Designing a nanobody against a HisG C-terminal domain

The starting design is a 125-residue nanobody that meets its target, a bacterial histidine biosynthesis HisG C-terminal domain-containing protein, mainly through CDR2 and CDR3. All structures and binding effects here are computed, not measured, and numbering runs sequentially along each chain.

Target: MFNSKDKTNNGKETLEGVNLMMHALPEKLPYVLKLLPKTKPARIKKIAGKKWYNILTFCTKKEARRLIPKLKNAGCEDIVEFPAIFHF

Starting nanobody: DVQLVESGGGLVQPGGSLRLSCAASGRSVSDHAMGWFRQAPGKAREFVVAILHTGAILDAVSLEGRFTISRDNAKNTVYLQINSLRPEDTAVYYCASGGENAVSYLERPEAYDYWGQGTLVTVSS

A model of the two together, with the target as the first chain:
């Protein structure tokens, strides 16, 4: 059995997905949120002292590849993809 | 007519948990941004957390994720789960409802057009 349980973390982490984080201005936030996956709620934080919102969403790596160009075109900055197991 | 009624406040010990409820009428919680604010004695009203009509969640950075908002569309009710309670969480907690398409600036009280009367949370010192 070489499915998700037989591969250590490589295959499972690829299938389980990634965090995708970006910055958006208030006027772009409605458009950006419409692009994001609906499977889990996006988390938004206002960046203190600045106009920008920080947006964190969870998606598959395949979804992240598809979304990054669309997010850039929607005006997002500082787009970062990182592993879903990265917790504080 | 839109009404928001908070409940669930009370006296709790530090480290405890509490769930507040906000029952809405006259407006669907699924179609509007819903937010929680709090006001401690002698302080300005402070943003806690909001849930947007899309389900996205806007958190206050300073509260370290101890506050979790959720909604039950069938009961037209929004909840605030407060964990790891501290004495500085003592405040009147307010539920608020924003305009139908409100998405941005929801950390600001001015984004909300209806407010509940509040429920008191007291954390013993």
């Amino acid at each position: 059995m070489f499915n998700s349980k037989d591969k250590t973390n490589n295959g499972k982490e690829t299938l389980e997905g990634v965090n995708l984080m970006m910055h958006a201005l208030p006027e772009k936030l409605p458009y950006v949120l419409k692009l994001l996956p609906k499977t889990k709620p996006a988390r938004i934080k206002k960046i203190a002292g600045k106009k920008w919102y920080n947006i964190l969403t969870f998606c598959t790596k395949k979804e992240a590849r598809r979304l990054i160009p669309k997010l850039k075109n929607a005006g997002c900055e500082d787009i970062v993809e990182f592993p879903a197991i990265f917790h504080f | 007519d839109v009404q928001l009624v908070e409940s669930g406040g009370g006296l709790v010990q530090p480290g405890g948990s509490l769930r507040l409820s906000c029952a809405a009428s006259g407006r669907s919680v699924s179609d509007h941004a819903m937010g929680w604010f709090r006001q401690a004695p002698g302080k300005a009203r402070e943003f806690v957390v909001a849930i947007l009509h899309t389900g996205a969640i806007l958190d206050a950075v300073s509260l370290e994720g101890r506050f979790t908002i959720s909604r039950d569309n069938a009961k037209n009710t929004v909840y605030l789960q407060i964990n790891s309670l501290r004495p500085e969480d003592t405040a009147v907690y307010y539920c608020a409802s924003g305009g139908e398409n409100a998405v941005s600036y929801l950390e600001r009280p001015e984004a909300y057009d209806y407010w509940g009367q509040g429920t008191l949370v007291t954390v013993s010192s």

In CDR2, binder A56 to D59 lie along the target's P41 to K45. I57 and D59 form backbone hydrogen bonds there, much like an added sheet strand, and framework V61 touches target K45. In CDR3, binder V103 to Y105 cover the helical target residues P26, L29 and P30, while Y105 and E107 hydrogen-bond to target Y53. This design is the initial running best.

1. What does L52G do in CDR2, where the leucine only grazes target L33 and I44? It is predicted to impair binding severely, and the candidate has no reliable placement on the target. So light a contact hardly explains this; the leucine may support the loop's shape, which flexible glycine would loosen.

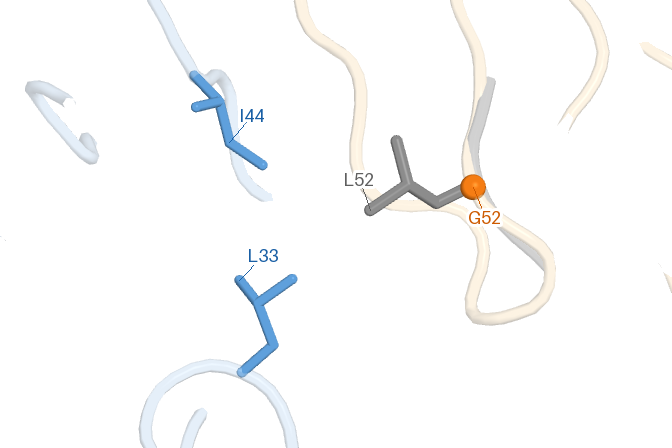
L52G laid onto the earlier pose near target L33 and I44, with the old side chain gray, the new one orange and target residues blue. Dashes in these pictures mark polar contacts in a single prediction; the text follows the consensus of the predictions, so the two can differ.

2. How does V103P fare in CDR3, where valine rests against target L29 and P30? Binding is predicted to be impaired. Proline keeps both contacts and binder S104 reaches target Y53, but CDR2 loses its side-chain contacts with target K45, and A56 leaves target A42. The rigid ring may shift how the nanobody sits.

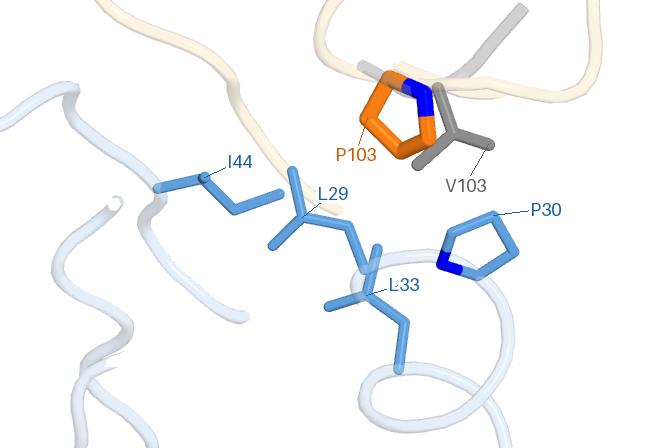
V103P beside target L29, P30, L33 and I44.

3. What comes of V103I+Y105Q? The valine covers target L29 and P30; the tyrosine touches target P26 and bonds through its backbone to target Y53. The pair is predicted to impair binding greatly, leaving the pose uncertain. Added bulk at 103 or the lost ring at 105 could be responsible.

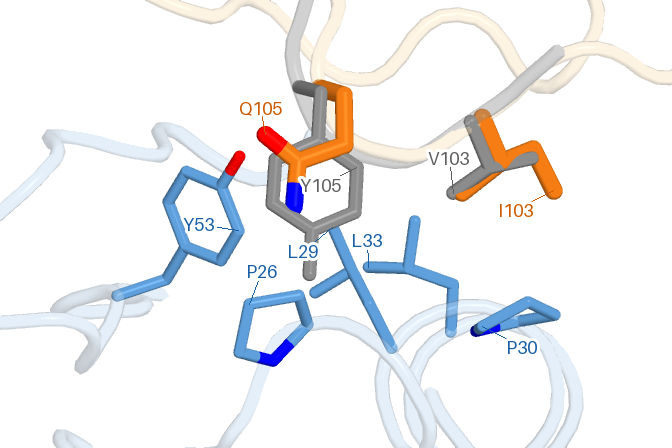
V103I+Y105Q with target P26, L29, P30, L33 and Y53.

4. What about D59W+L106F? D59 forms a salt bridge with target R43, shares a backbone hydrogen bond with I44 and touches K45, while L106 just brushes target Y53. Predicted binding suffers heavily, and no dependable complex emerges. Tryptophan cannot pair its charge with arginine as aspartate does, though the phenylalanine may also contribute.

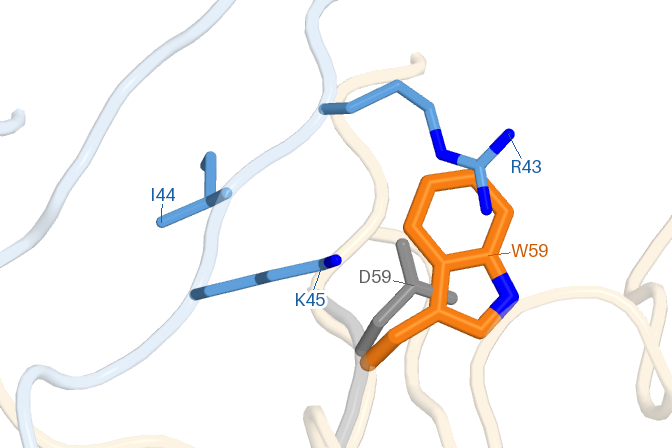
D59W laid onto the earlier pose, beside target R43, I44 and K45.

5. Binder L58 nestles against target I44, K45 and Y53, so what follows from L58N? A large impairment of binding is predicted, with no settled pose. A shorter, polar amide is probably a poor partner for this largely nonpolar patch.

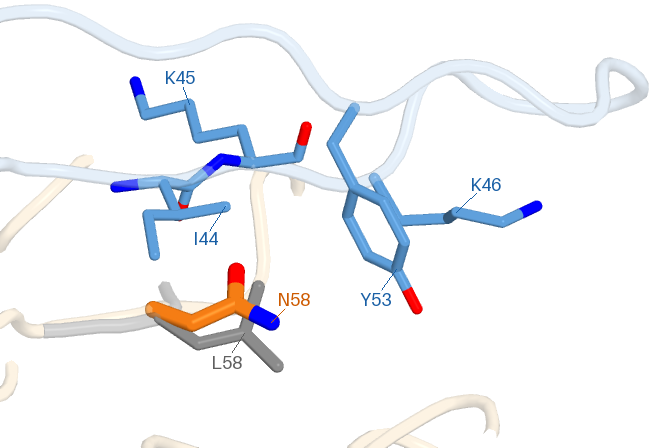
L58N laid onto the earlier pose, near target I44, K45, K46 and Y53.

6. And L58F, at the same leucine beside target I44, K45 and Y53? This too is predicted to impair binding sharply, and the nanobody cannot be placed with confidence. Phenylalanine is hydrophobic, so nonpolar character alone seems insufficient; its broad ring may fit less well.

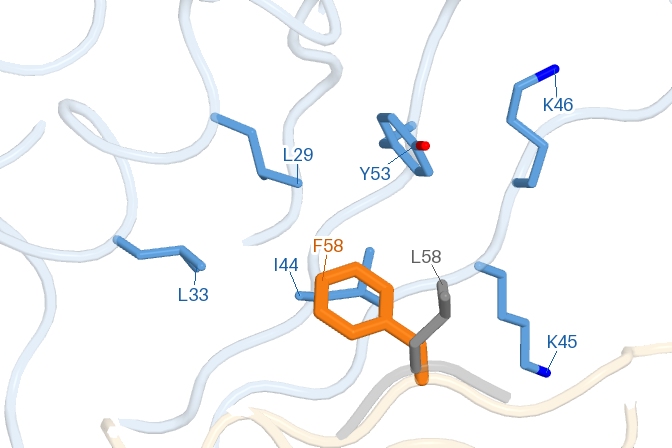
L58F laid onto the earlier pose, among target L29, L33, I44, K45, K46 and Y53.

7. How does L58I compare, putting an isomer in place of the leucine that meets target I44, K45 and Y53? The candidate is predicted to bind far more poorly and lacks a trustworthy pose. Isoleucine has the same size but branches next to the backbone, which suggests that shape matters here.

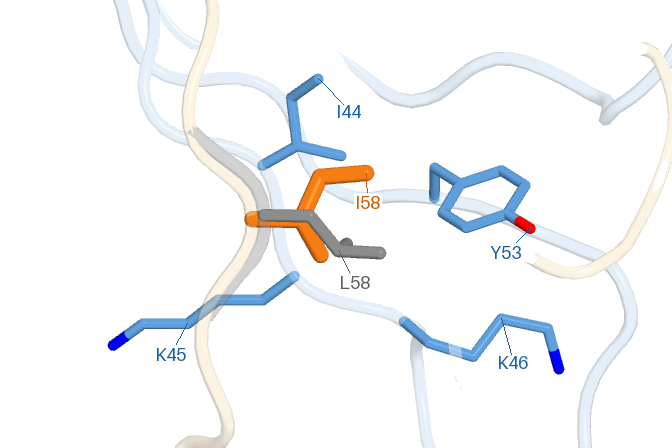
L58I laid onto the earlier pose, near target I44, K45, K46 and Y53.

8. What happens with G55Y, where the CDR2 glycine makes only faint contact with target P41? It is predicted to improve binding and becomes the running best. Tyrosine lies against target K38, K40 and P41, probably covering loop surface that glycine leaves exposed; aromatic rings suit proline and the hydrocarbon stems of lysines. Elsewhere, binder V61 moves from target K45 to K46 and A48, L58 leaves target K45, and V103 leaves target P30.

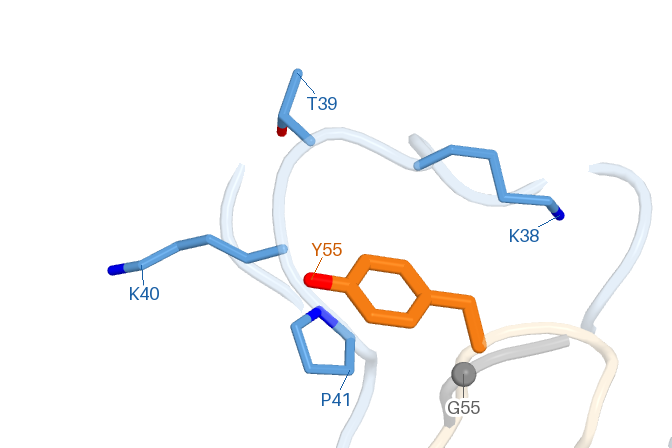
G55Y beside target K38, T39, K40 and P41.

9. What is the effect of Y55D+A56R, with the tyrosine against target K38, K40 and P41 and the alanine against target L33? The prediction is greatly impaired binding, without a credible pose. Aspartate gives up the ring, and arginine brings bulk and charge to a hydrophobic spot; either could be the cause.

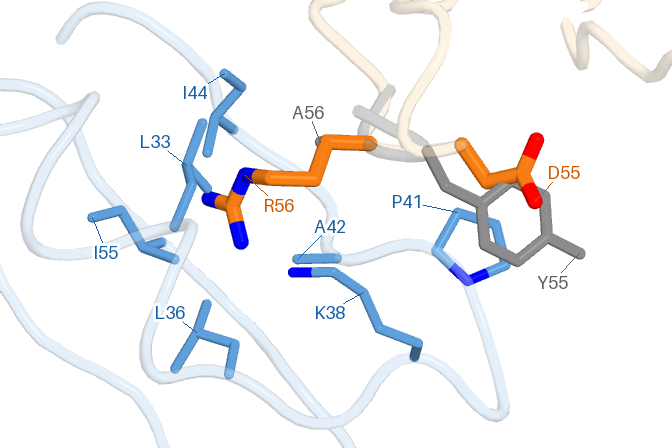
A56R+Y55D laid onto the earlier pose, with target L33, K38, P41, A42 and I44 among the residues drawn.

10. Where does D59T lead, replacing the aspartate that pairs with target R43 and lies along I44 and K45? On its own, it is predicted to impair binding severely, and the placement becomes unreliable. Threonine remains small and polar, so the missing negative charge is a likely reason.

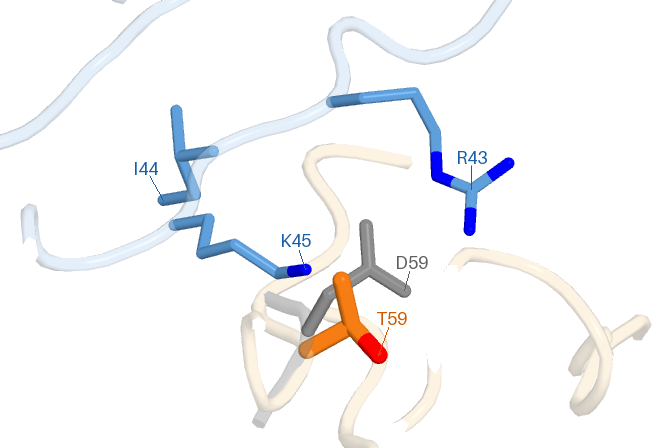
D59T laid onto the earlier pose, beside target R43, I44 and K45.

11. How about Y55Q+I57Q? Y55 covers target K38, K40 and P41; I57 touches target P41 and R43 and shares backbone hydrogen bonds with A42 and I44. Modelled binding is much impaired, and no firm pose results. Glutamine could still make those backbone bonds, so lost nonpolar surface at either position is a plausible explanation.

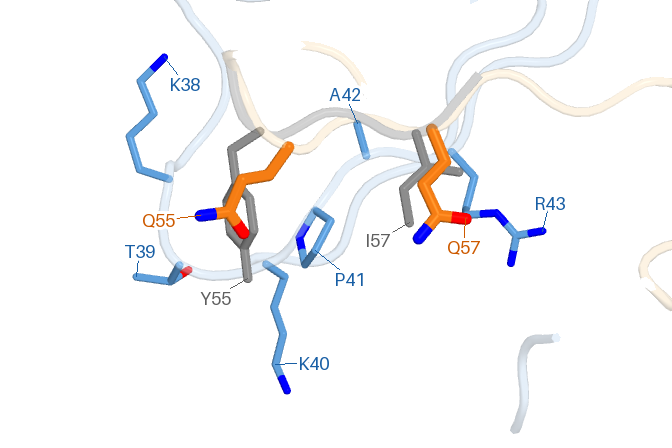
I57Q+Y55Q along target K38 to R43.

12. What does Y55F+L58F do, with Y55 on target K38, K40 and P41, and L58 on target I44 and Y53? It is predicted to impair binding, although a pose survives. F55 keeps K40 and P41 but not K38, and F58 meets I44, K45 and Y53. CDR3 gains contact with target P26 and P30, while binder A56 leaves target L33 and V61 leaves target K46 and A48. Phenylalanine can thus occupy position 58 in this setting, though the earlier L58F result makes it a suspect.

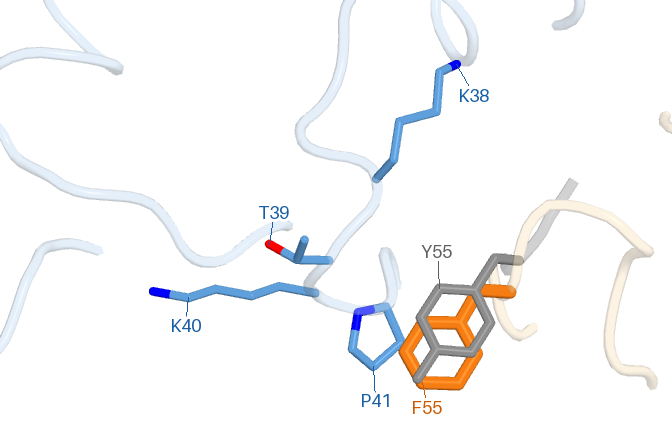
Y55F beside target K38, T39, K40 and P41.

13. What results from T54V+Y55G, where T54 skims target L33 and K38, and Y55 covers K38, K40 and P41? A steep loss of binding is predicted, with no convincing pose. This candidate is the starting design plus T54V, so the lost pose points to valine. The light contacts do not say why, but threonine's hydroxyl may help organize the loop.

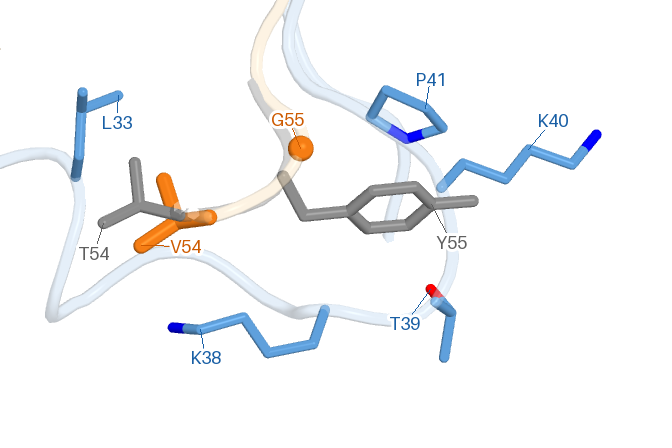
Y55G+T54V near target L33 and K38 to P41.

14. How does Y55M+I57M fare, with Y55 on the target's K38, K40 and P41, and I57 on P41 and R43, backbone-bonded to A42 and I44? The pair is predicted to impair binding strongly, and the complex is poorly defined. Methionine is nonpolar but flexible, and may substitute badly for a flat ring, a branched side chain or both.

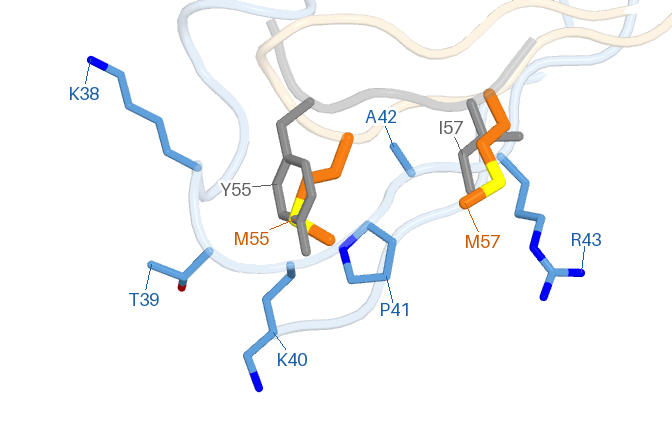
I57M+Y55M along target K38 to R43.

15. What about G99P+A111L, at CDR3 positions that have no persistent contact with the target? Together they are predicted to improve binding, and both join Y55 in the running best. Neither new residue holds a steady target contact, but binder L58 and V61 return to target K45, with V61 leaving K46 and A48, and V103 regains target P30. The pair may steady CDR3 from within, though neither can be credited separately.

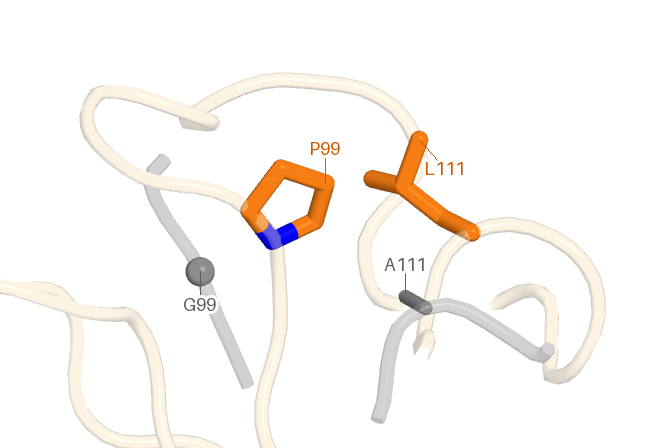
G99P+A111L, with no target residue close enough to be drawn.

16. What follows from Y55R+Y105S? Y55 now rests on target P41, while Y105 touches target P26 and bonds through its backbone to Y53. Binding is predicted to be greatly impaired. R55 trades P41 for a hydrogen bond to the target K38 backbone, S105 keeps the bond to Y53 but loses P26, and binder V103 leaves target L29. Hydrogen bonds apparently do not make up for the lost ring-on-proline contacts.

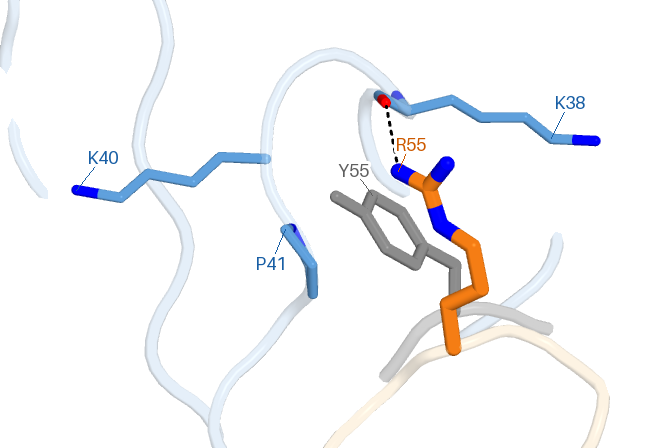
Y55R beside target K38, K40 and P41.

17. And Y55F+S104Y, where Y55 lies on target P41 and S104 touches target P26 and hydrogen-bonds to its backbone? These are predicted to impair binding by a wide margin. Yet F55 meets target K40 and P41, Y104 spreads over target P26, E27, P30 and Y53, and binder A56 gains target A42. Broader contact may not offset serine's lost hydrogen bond, though Y55F could share the blame.

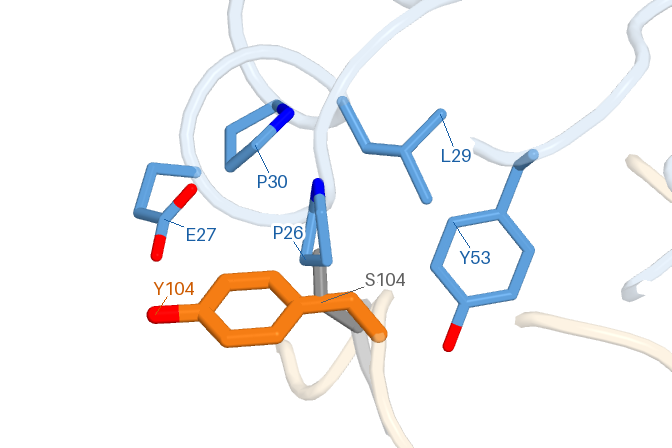
S104Y among target P26, E27, L29, P30 and Y53.

18. What does D59I do to the position that pairs with target R43 and runs beside I44 and K45? The predicted impairment of binding is large. The nanobody adopts a different pose, with I59 making a backbone hydrogen bond to target H87. As with threonine and tryptophan, removing the charge probably removes an anchor.

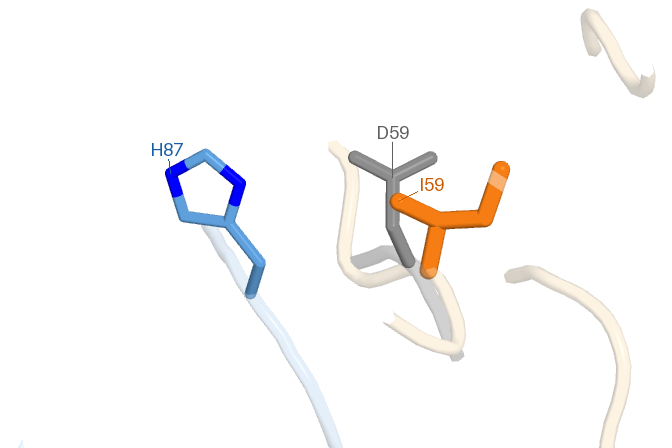
D59I near target H87, with the old binder laid onto the new pose.

The best design overall carries G55Y+G99P+A111L. It is predicted to bind far better than the start, with moderate confidence in the modelled interface.

Final nanobody: DVQLVESGGGLVQPGGSLRLSCAASGRSVSDHAMGWFRQAPGKAREFVVAILHTYAILDAVSLEGRFTISRDNAKNTVYLQINSLRPEDTAVYYCASGPENAVSYLERPELYDYWGQGTLVTVSS

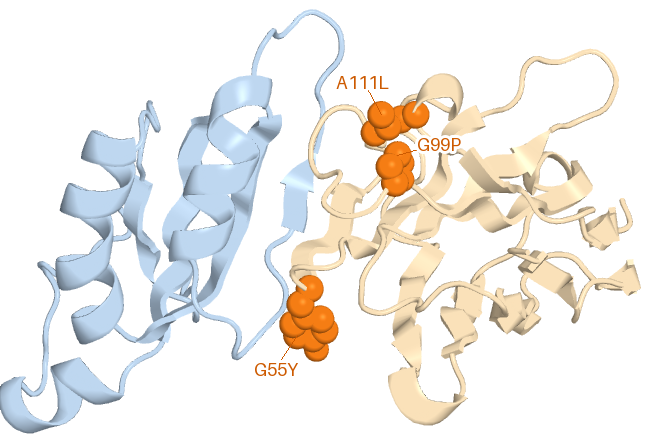
The final complex, with the target pale blue, the binder pale orange and side chains that differ from the start as orange spheres.

For this target, the predictions favor a CDR2 that pairs its backbone with target A42 and I44. Along it, they favor aspartate at binder 59 facing target R43, leucine at 58 against target I44, K45 and Y53, and tyrosine at 55 over target P41. Small A56 and branched I57 are worth keeping, although they were changed only alongside position 55.

In CDR3, the favored arrangement has V103 on target L29 and P30, a small hydrogen-bond donor at 104 for the target P26 backbone, and Y105 against target P26, though the evidence for 104 and 105 comes from paired substitutions. E107 bonds to target Y53 but is untested. P99 and L111 are favored together, apparently acting indirectly.

The predictions argue against removing the charge at 59, reshaping 58 or putting proline at 103. They also discourage treating L52 and T54 as dispensable because they touch the target so lightly.